Researcher: The target is a bacterial L,D-TPase catalytic domain-containing protein, with this sequence: MRSQKNRKIQKHYLMWTYLFIGISILPMCKQNTSHLYHVALTSTVDSIVVYKSKREMHVFNNHHLLKIYRIALGSNPVGKKQFQGDMKTPEGKYSINSKNPQSAYYLNLGISYPNESDKAIAKKNGKSAGGDIKIHGLPNGSGALGKAHLLSDWTHGCIAVTNEEIKELYEFVPIGTSIHLYP

The starting design is a 91-residue minibinder: MLKVKTYKYEKEKENEDGSITKVKVKLTEIEDEDTGKVKFKAEMKVKVKNGDREYSSKFKLVLEAKDKDLIKAAKKFMNKLMEAYLEGESE

The two are predicted to dock like this:
Amino acid sequence: MRSQKNRKIQKHYLMWTYLFIGISILPMCKQNTSHLYHVALTSTVDSIVVYKSKREMHVFNNHHLLKIYRIALGSNPVGKKQFQGDMKTPEGKYSINSKNPQSAYYLNLGISYPNESDKAIAKKNGKSAGGDIKIHGLPNGSGALGKAHLLSDWTHGCIAVTNEEIKELYEFVPIGTSIHLYP
Amino acid sequence: MLKVKTYKYEKEKENEDGSITKVKVKLTEIEDEDTGKVKFKAEMKVKVKNGDREYSSKFKLVLEAKDKDLIKAAKKFMNKLMEAYLEGESE
Repeated sequence: MRSQKNRKIQKHYLMWTYLFIGISILPMCKQNTSHLYHVALTSTVDSIVVYKSKREMHVFNNHHLLKIYRIALGSNPVGKKQFQGDMKTPEGKYSINSKNPQSAYYLNLGISYPNESDKAIAKKNGKSAGGDIKIHGLPNGSGALGKAHLLSDWTHGCIAVTNEEIKELYEFVPIGTSIHLYP
Repeated sequence: MLKVKTYKYEKEKENEDGSITKVKVKLTEIEDEDTGKVKFKAEMKVKVKNGDREYSSKFKLVLEAKDKDLIKAAKKFMNKLMEAYLEGESE
């Protein structure tokens, strides 16, 4: 879903903090991957995995995890997208099928939503499955917001990262790269 | 020495498919003039009604910073989000 602002924020008062259930008293709960939130990519990406519940996007080359991006999702983020306008981010297997340097959100990579399962679900709801699901940056002119954009899920179903992050992804992710979105 | 600005906006649009999008925005800036620190609070409520179906969502952004470029970017961000909901843009 698209937004126009007259300067307001969406609020979902439980979704971002209540999932922290685990007790971090065990040393083995620490991730050896903490540096992967800050590294620069130096290799082509051949696979992408999104964990929607974690708000993380993991990128790989030859089964090696290269980097983890923190992401924002559609403003109605729980559950897979059912139809156009539901503000949900898809779940399932897709590919990167386009790159667009002229985006209202800086740069984007297109995701091959909808697949046949998505179309069937939307048809059961009497609706279009929609399309135009992207990985993209921030609205043009707002790039200095940086990672503060992560305070809420704000897209219409797309995956959002910072402008610096989408520029990096644009360089290193070829068309055809697989992307798998999990709950 | 606290300078408070509050802006409230409400807009409604009928979309091409007959659905109606209503957006309500409240922005609050609280500037401590002695320190230059600004607390920026933004809330946007969006309702889209299409026949018997309705989607509602709230978006909230709360920042505190001395960096005026960050606050300016946050305002631009909120404006662009509101425009996207009311224009019905896809991208």

Where do they meet?

Modeller: The binder's first helix, fourth strand and tail face a site made mostly of target loops, including Ser75, Met87, Tyr105, Pro139 to Ser142 and Ser152 to Cys158, with helical residues such as Ala144 and Leu145 alongside. All the structures and binding effects here are computed, not measured.

Researcher: The first step pairs F59M with M78I. The binder's Phe59, on the fourth strand, rests against the target's Ser152 and Trp154, while its helical Met78 has no lasting contact. What happens?

Modeller: The pair is predicted to be harmless, without improving on the start. The binder shifts, Met59 touches only Ser152, and Ile78 makes no lasting contact. The two swaps' separate effects can't be read from this step.

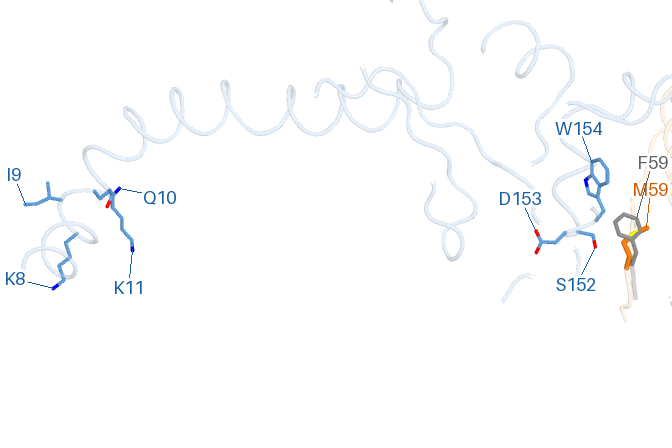
F59M near the target's Ser152, Asp153 and Trp154, with the old side chain gray, the new one orange and target residues blue. Here and below, any dashes link polar atoms that lie close in one sampled model; the text follows the consensus of the predictions, so the two can differ.

Researcher: What about L81R? The binder's Leu81 sits in the helix, against the target's Trp154.

Modeller: That is predicted to be harmless too, and the start remains the running best. Arg81 keeps the Trp154 contact and hydrogen bonds to that residue's backbone and to the target's Tyr105 and His156. But the pose moves and the binder's Phe77 loses the target's His149, so gains and losses may cancel.

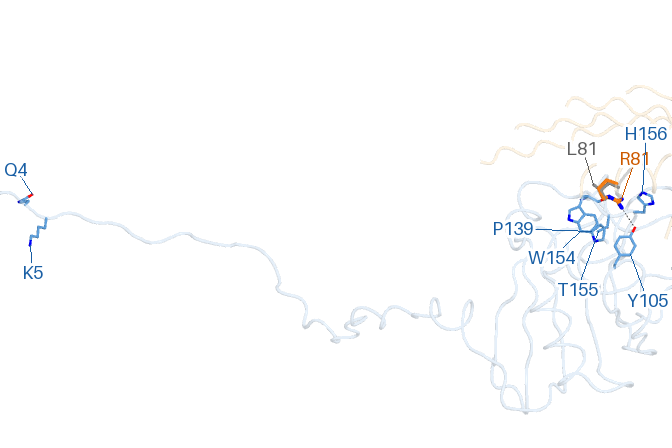
L81R with the target's Tyr105, Trp154 and His156.

Researcher: Suppose that same leucine beside Trp154 changes by L81F, along with K58L at a strand position with no stable target contact.

Modeller: Together they are predicted to be very harmful. Phe81 still meets Trp154 and Leu58 engages nothing, but the binder moves. Its Tyr55 loses a hydrogen bond to the target's Ser75 and its contacts with Asn76 and Met87, which may explain the drop.

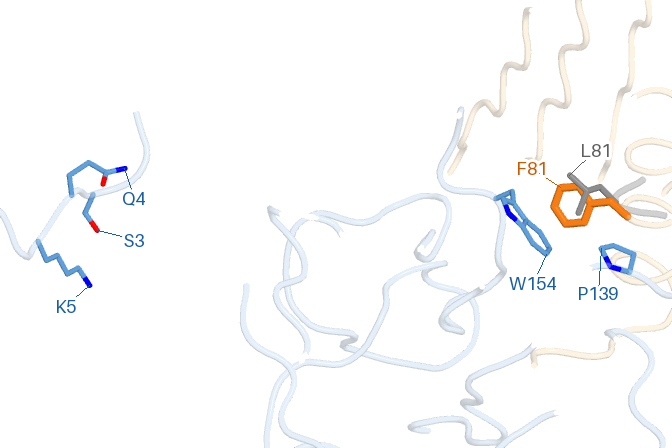
L81F near the target's Pro139 and Trp154.

Researcher: How do G88N and E91Q fare in the binder's tail? Gly88 has no regular partner, and Glu91 lies against the target's Tyr105.

Modeller: They are predicted to be harmless, and neither is kept. In a shifted pose, Asn88 grazes the target's Met87 and His156. Gln91 touches Tyr105, Thr155 and His156, and forms a backbone hydrogen bond with Cys158. The added contacts bring no clear advantage.

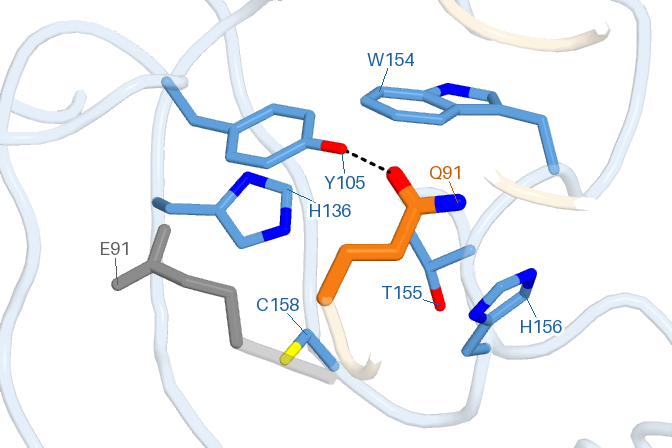
E91Q with the target's Tyr105, Thr155, His156 and Cys158, the old binder superimposed on the new pose.

Researcher: And L81F alone, replacing the leucine that touches the target's Trp154?

Modeller: By itself it is predicted to be severely harmful, so the earlier drop doesn't require K58L. Phe81 reaches the target's Pro139 as well as Trp154, but the binder's Tyr55 again loses Ser75 and Asn76, and its Ala73 loses Ser142. Since arginine is tolerated, the trouble is probably shape: a broad, rigid ring may displace the binder where a flexible chain can adapt.

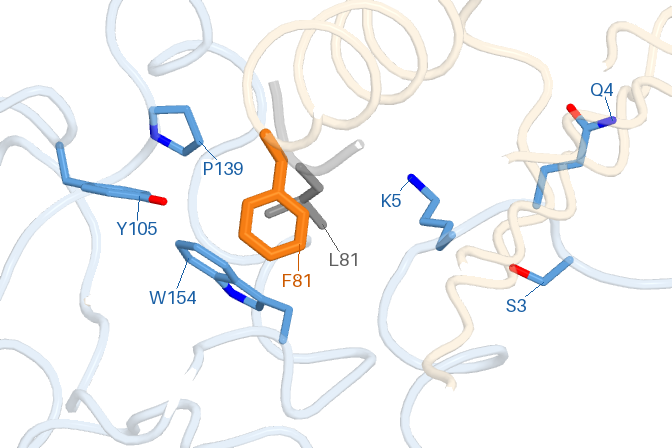
L81F beside the target's Tyr105, Pro139 and Trp154.

Researcher: K76E reverses a charge on the binder's helix, where Lys76 lies along the target's Gly141 and Ser142. Does that matter?

Modeller: The reversal is predicted to be harmless, leaving the running best unchanged. Glu76 keeps both contacts despite a shift in pose. Neither partner is charged, which may be why either sign serves.

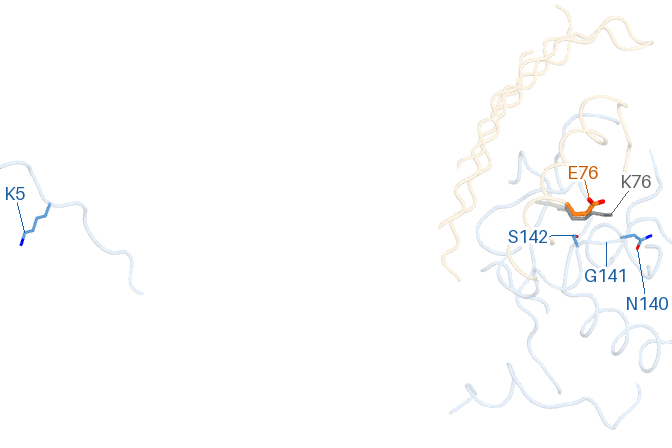
K76E next to the target's Asn140, Gly141 and Ser142.

Researcher: On the fourth strand, the binder's Ser57 only brushes the target's Ser75. What does S57H do?

Modeller: It is predicted to be harmless, with no net gain. His57 settles against the target's Ser75 and Met87, while the binder's Tyr55 loses both, along with Asn76. The histidine seems to take over part of the tyrosine's role, trading one set of contacts for another.

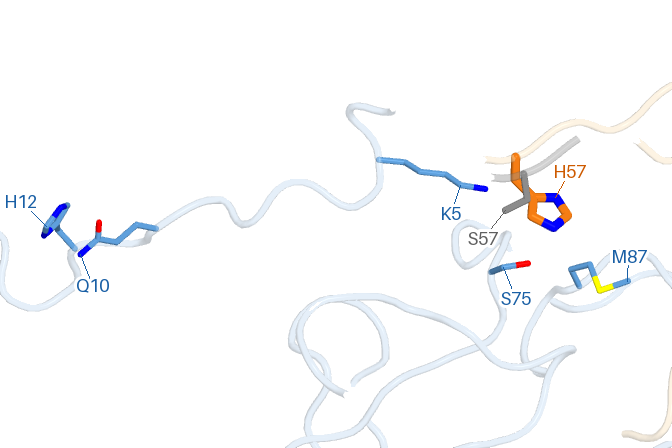
S57H with the target's Ser75 and Met87.

Researcher: Take K60D with G88L. The binder's Lys60 hydrogen bonds through its backbone to the target's Ser152, and Gly88 in the tail has no regular partner.

Modeller: This combination is predicted to be harmful. The pose shifts, yet Asp60 keeps the bond and Leu88 finds no partner, so the contacts don't explain it. Aspartate generally suits strands poorly and an exposed leucine can be costly, but neither swap is isolated.

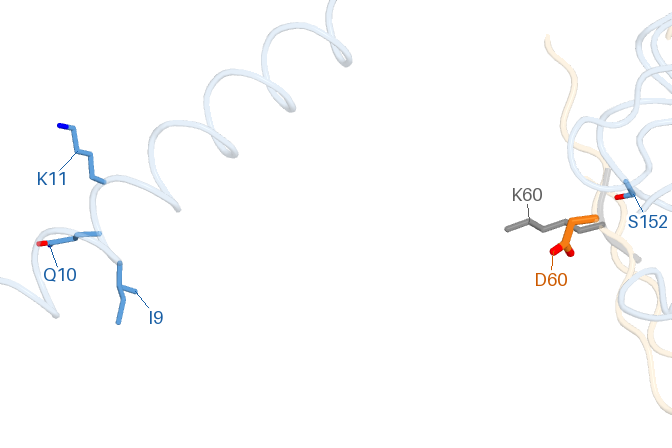
K60D near the target's Lys11 and Ser152.

Researcher: What of E10Y? Glu10, on the binder's first strand, has no persistent contact with the target.

Modeller: The swap is predicted to be harmless and isn't adopted. Although the pose moves, Tyr10 makes no contact either, so the ring presumably has nothing to work with.

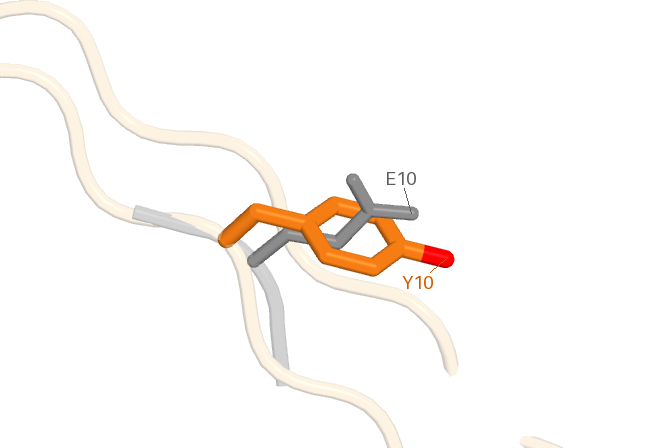
E10Y, with no target residue near enough to draw.

Researcher: Now F59M alone, changing the binder phenylalanine that meets the target's Ser152 and Trp154?

Modeller: On its own it is predicted to be helpful, and it gives a new running best. Met59 retains both contacts, and as the pose adjusts, the binder's Tyr85 gains hydrogen bonds to the backbone of the target's Trp154 and Thr155. A flexible hydrophobic chain may let the binder seat better on this loop. M78I apparently masks that benefit in the first step.

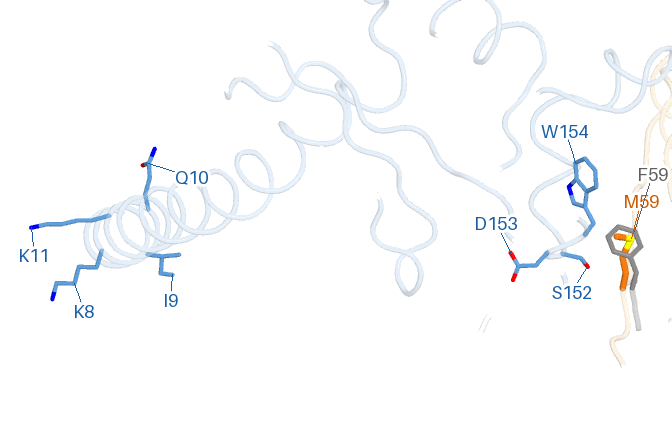
F59M beside the target's Ser152, Asp153 and Trp154.

Researcher: With Met59 in place, consider F77N and L81I in the helix. Phe77 sits among the target's Pro139, Ser142, Leu145, His149 and Trp154, and Leu81 touches Trp154.

Modeller: These are predicted to be extremely harmful. No reliable binding pose emerges, so there are no new contacts to describe. A small polar asparagine probably can't fill that largely hydrophobic pocket, though the branched isoleucine could share the blame.

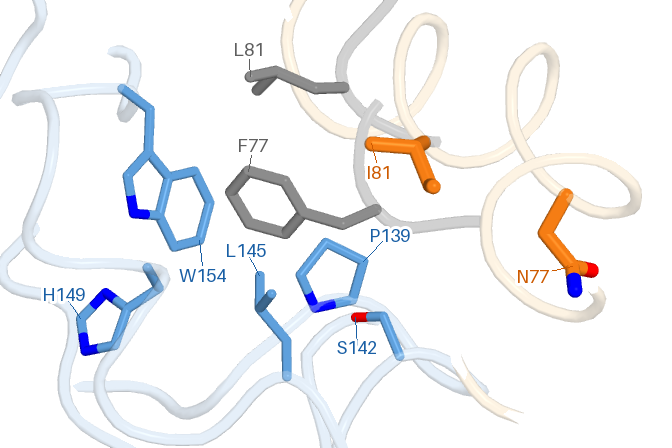
F77N and L81I overlaid on the earlier design's pose, with the target's Pro139, Leu145, His149 and Trp154.

Researcher: The binder's Ala73, on the same helix, nestles against the target's Ser142, Ala144 and Leu145. How does A73I go?

Modeller: Isoleucine there is predicted to be harmful. It keeps those contacts, and the binder's Ser57 even gains a hydrogen bond to the target's Ser75. The contacts alone give no explanation, but the space may be tight for a branched side chain.

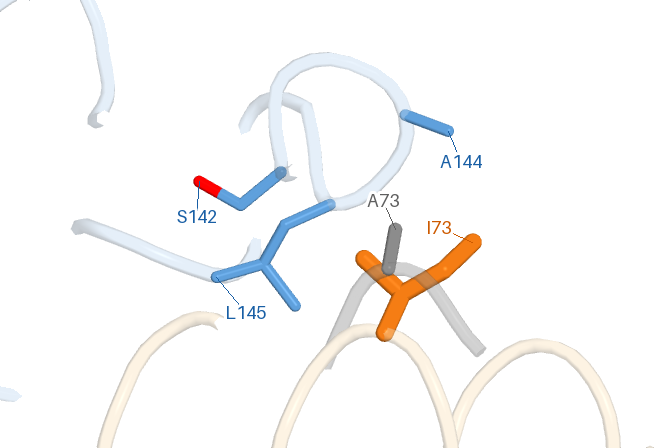
A73I against the target's Ser142, Ala144 and Leu145.

Researcher: And A73D, at that same alanine facing Ser142, Ala144 and Leu145?

Modeller: This too is predicted to be harmful. Asp73 loses Ser142, the pose shifts, and despite some gains along the strand, the binder's Leu61, Leu70 and Phe77 lose the target's Ala148, Leu145 and His149, respectively. Both replacements suggest that this spot favors a small residue, and charge beside a leucine may add to the cost.

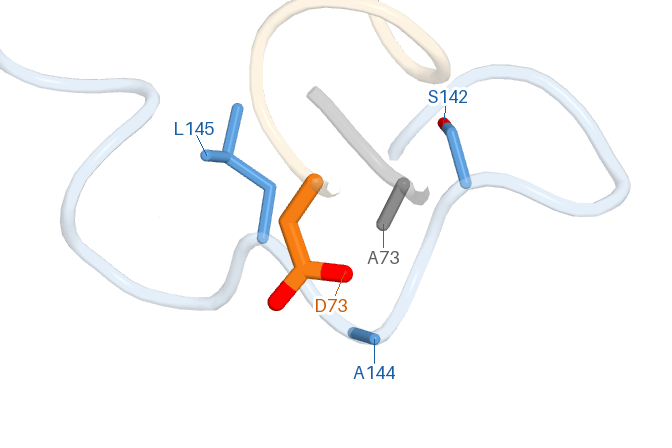
A73D against the target's Ser142, Ala144 and Leu145.

Researcher: Another step combines K80E and E89D. The binder's helical Lys80 touches the target's Pro139, and Glu89 in the tail skims His156.

Modeller: The two are predicted to be harmless, and the running best stands. Glu80 still meets Pro139, while Asp89 hydrogen bonds to His156 through its backbone. Neither contact seems to depend on the particular side chain.

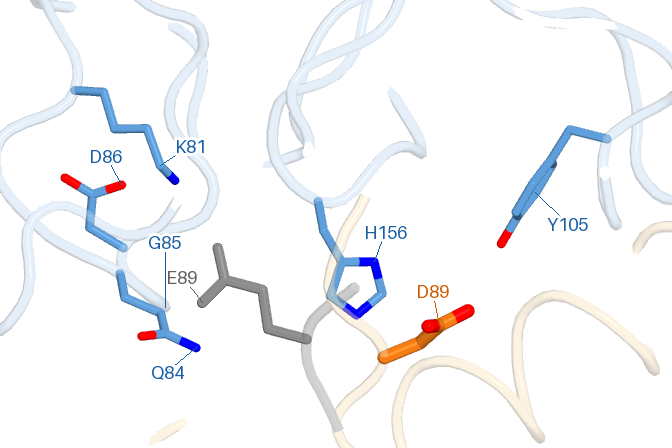
E89D near the target's Tyr105 and His156.

Researcher: What about I20T with L70V? Ile20, on the binder's second strand, has no lasting target contact, and Leu70 in the helix leans on the target's Leu145.

Modeller: The pairing is predicted to be helpful, so both swaps enter the running best. Thr20 stays out of contact, Val70 only grazes the target's Ala144, and the binder's Val62 replaces Leu61 against the target's Leu151. The smaller valine might ease packing, but the contacts don't clearly explain the gain, and Thr20 could act through the binder's fold.

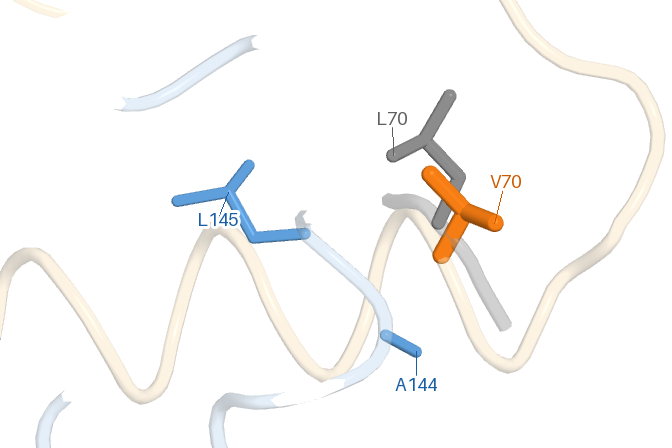
L70V near the target's Ala144 and Leu145.

Researcher: In this running best, the binder's terminal Glu91 lightly touches the target's Asp132, Ile133 and His156 to Cys158. What does E91M do?

Modeller: Methionine is predicted to be helpful, and it is carried forward. Met91 lies against the target's Tyr105, Trp154, Thr155 and His156, sharing a backbone hydrogen bond with His156, and the binder's Ser90 gains a bond to the backbone of Asp132. A hydrophobic chain likely suits these rings. The earlier glutamine, in a different background, makes similar contacts but misses Trp154 and shows no clear benefit.

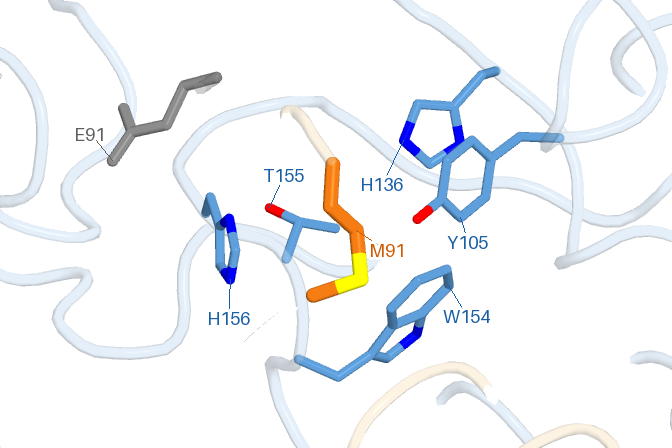
E91M with the target's Tyr105, Trp154, Thr155 and His156, the old binder superimposed on the new pose.

Researcher: And K76N, replacing the binder lysine that lies along the target's Gly141 and Ser142?

Modeller: It is predicted to be harmless and isn't kept. The asparagine touches Gly141 and hydrogen bonds to Ser142 and the backbone of Asn140. Those bonds may merely replace bonds to water, and as with glutamate, the position seems tolerant.

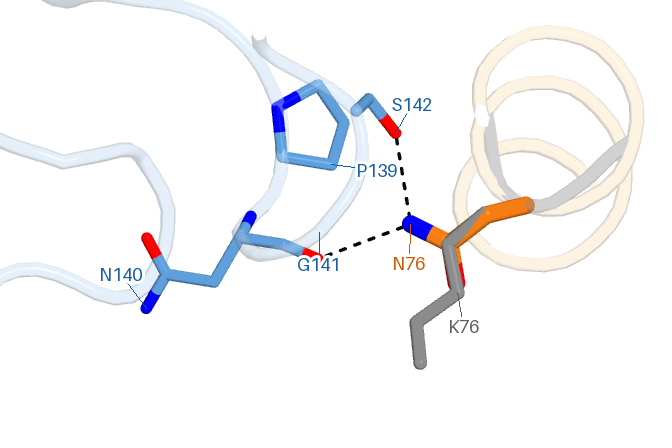
K76N with the target's Asn140, Gly141 and Ser142.

Researcher: Which design comes out best overall?

Modeller: The one carrying I20T, F59M, L70V and E91M, which is predicted to be far better than the start and has a confidently modelled interface: MLKVKTYKYEKEKENEDGSTTKVKVKLTEIEDEDTGKVKFKAEMKVKVKNGDREYSSKMKLVLEAKDKDVIKAAKKFMNKLMEAYLEGESM

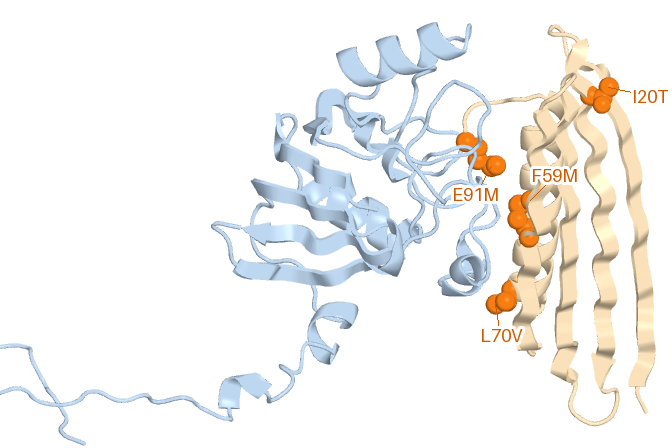
The whole final complex, with the target pale blue, the binder pale orange and the side chains that differ from the start as orange spheres.

Researcher: So what does this target want from a binder?

Modeller: The predictions favor hydrophobic side chains around the target's Trp154: flexible methionines at binder positions 59 and 91, with Phe77 and Leu81 retained. They favor a small alanine at 73, facing the target's Ala144 and Leu145, while valine at 70 is supported only together with Thr20. The binder's Tyr55 and Tyr85 supply hydrogen bonds to the target's Ser75, and Tyr85 also holds the backbone of Trp154 and Thr155. Binder positions 76 and 80 appear to accept either charge.

The predictions argue against phenylalanine at 81, bulk or negative charge at 73, and the pairs F77N with L81I and K60D with G88L. Extra hydrogen bonds alone often bring no predicted gain, so judge each swap by how the whole interface settles.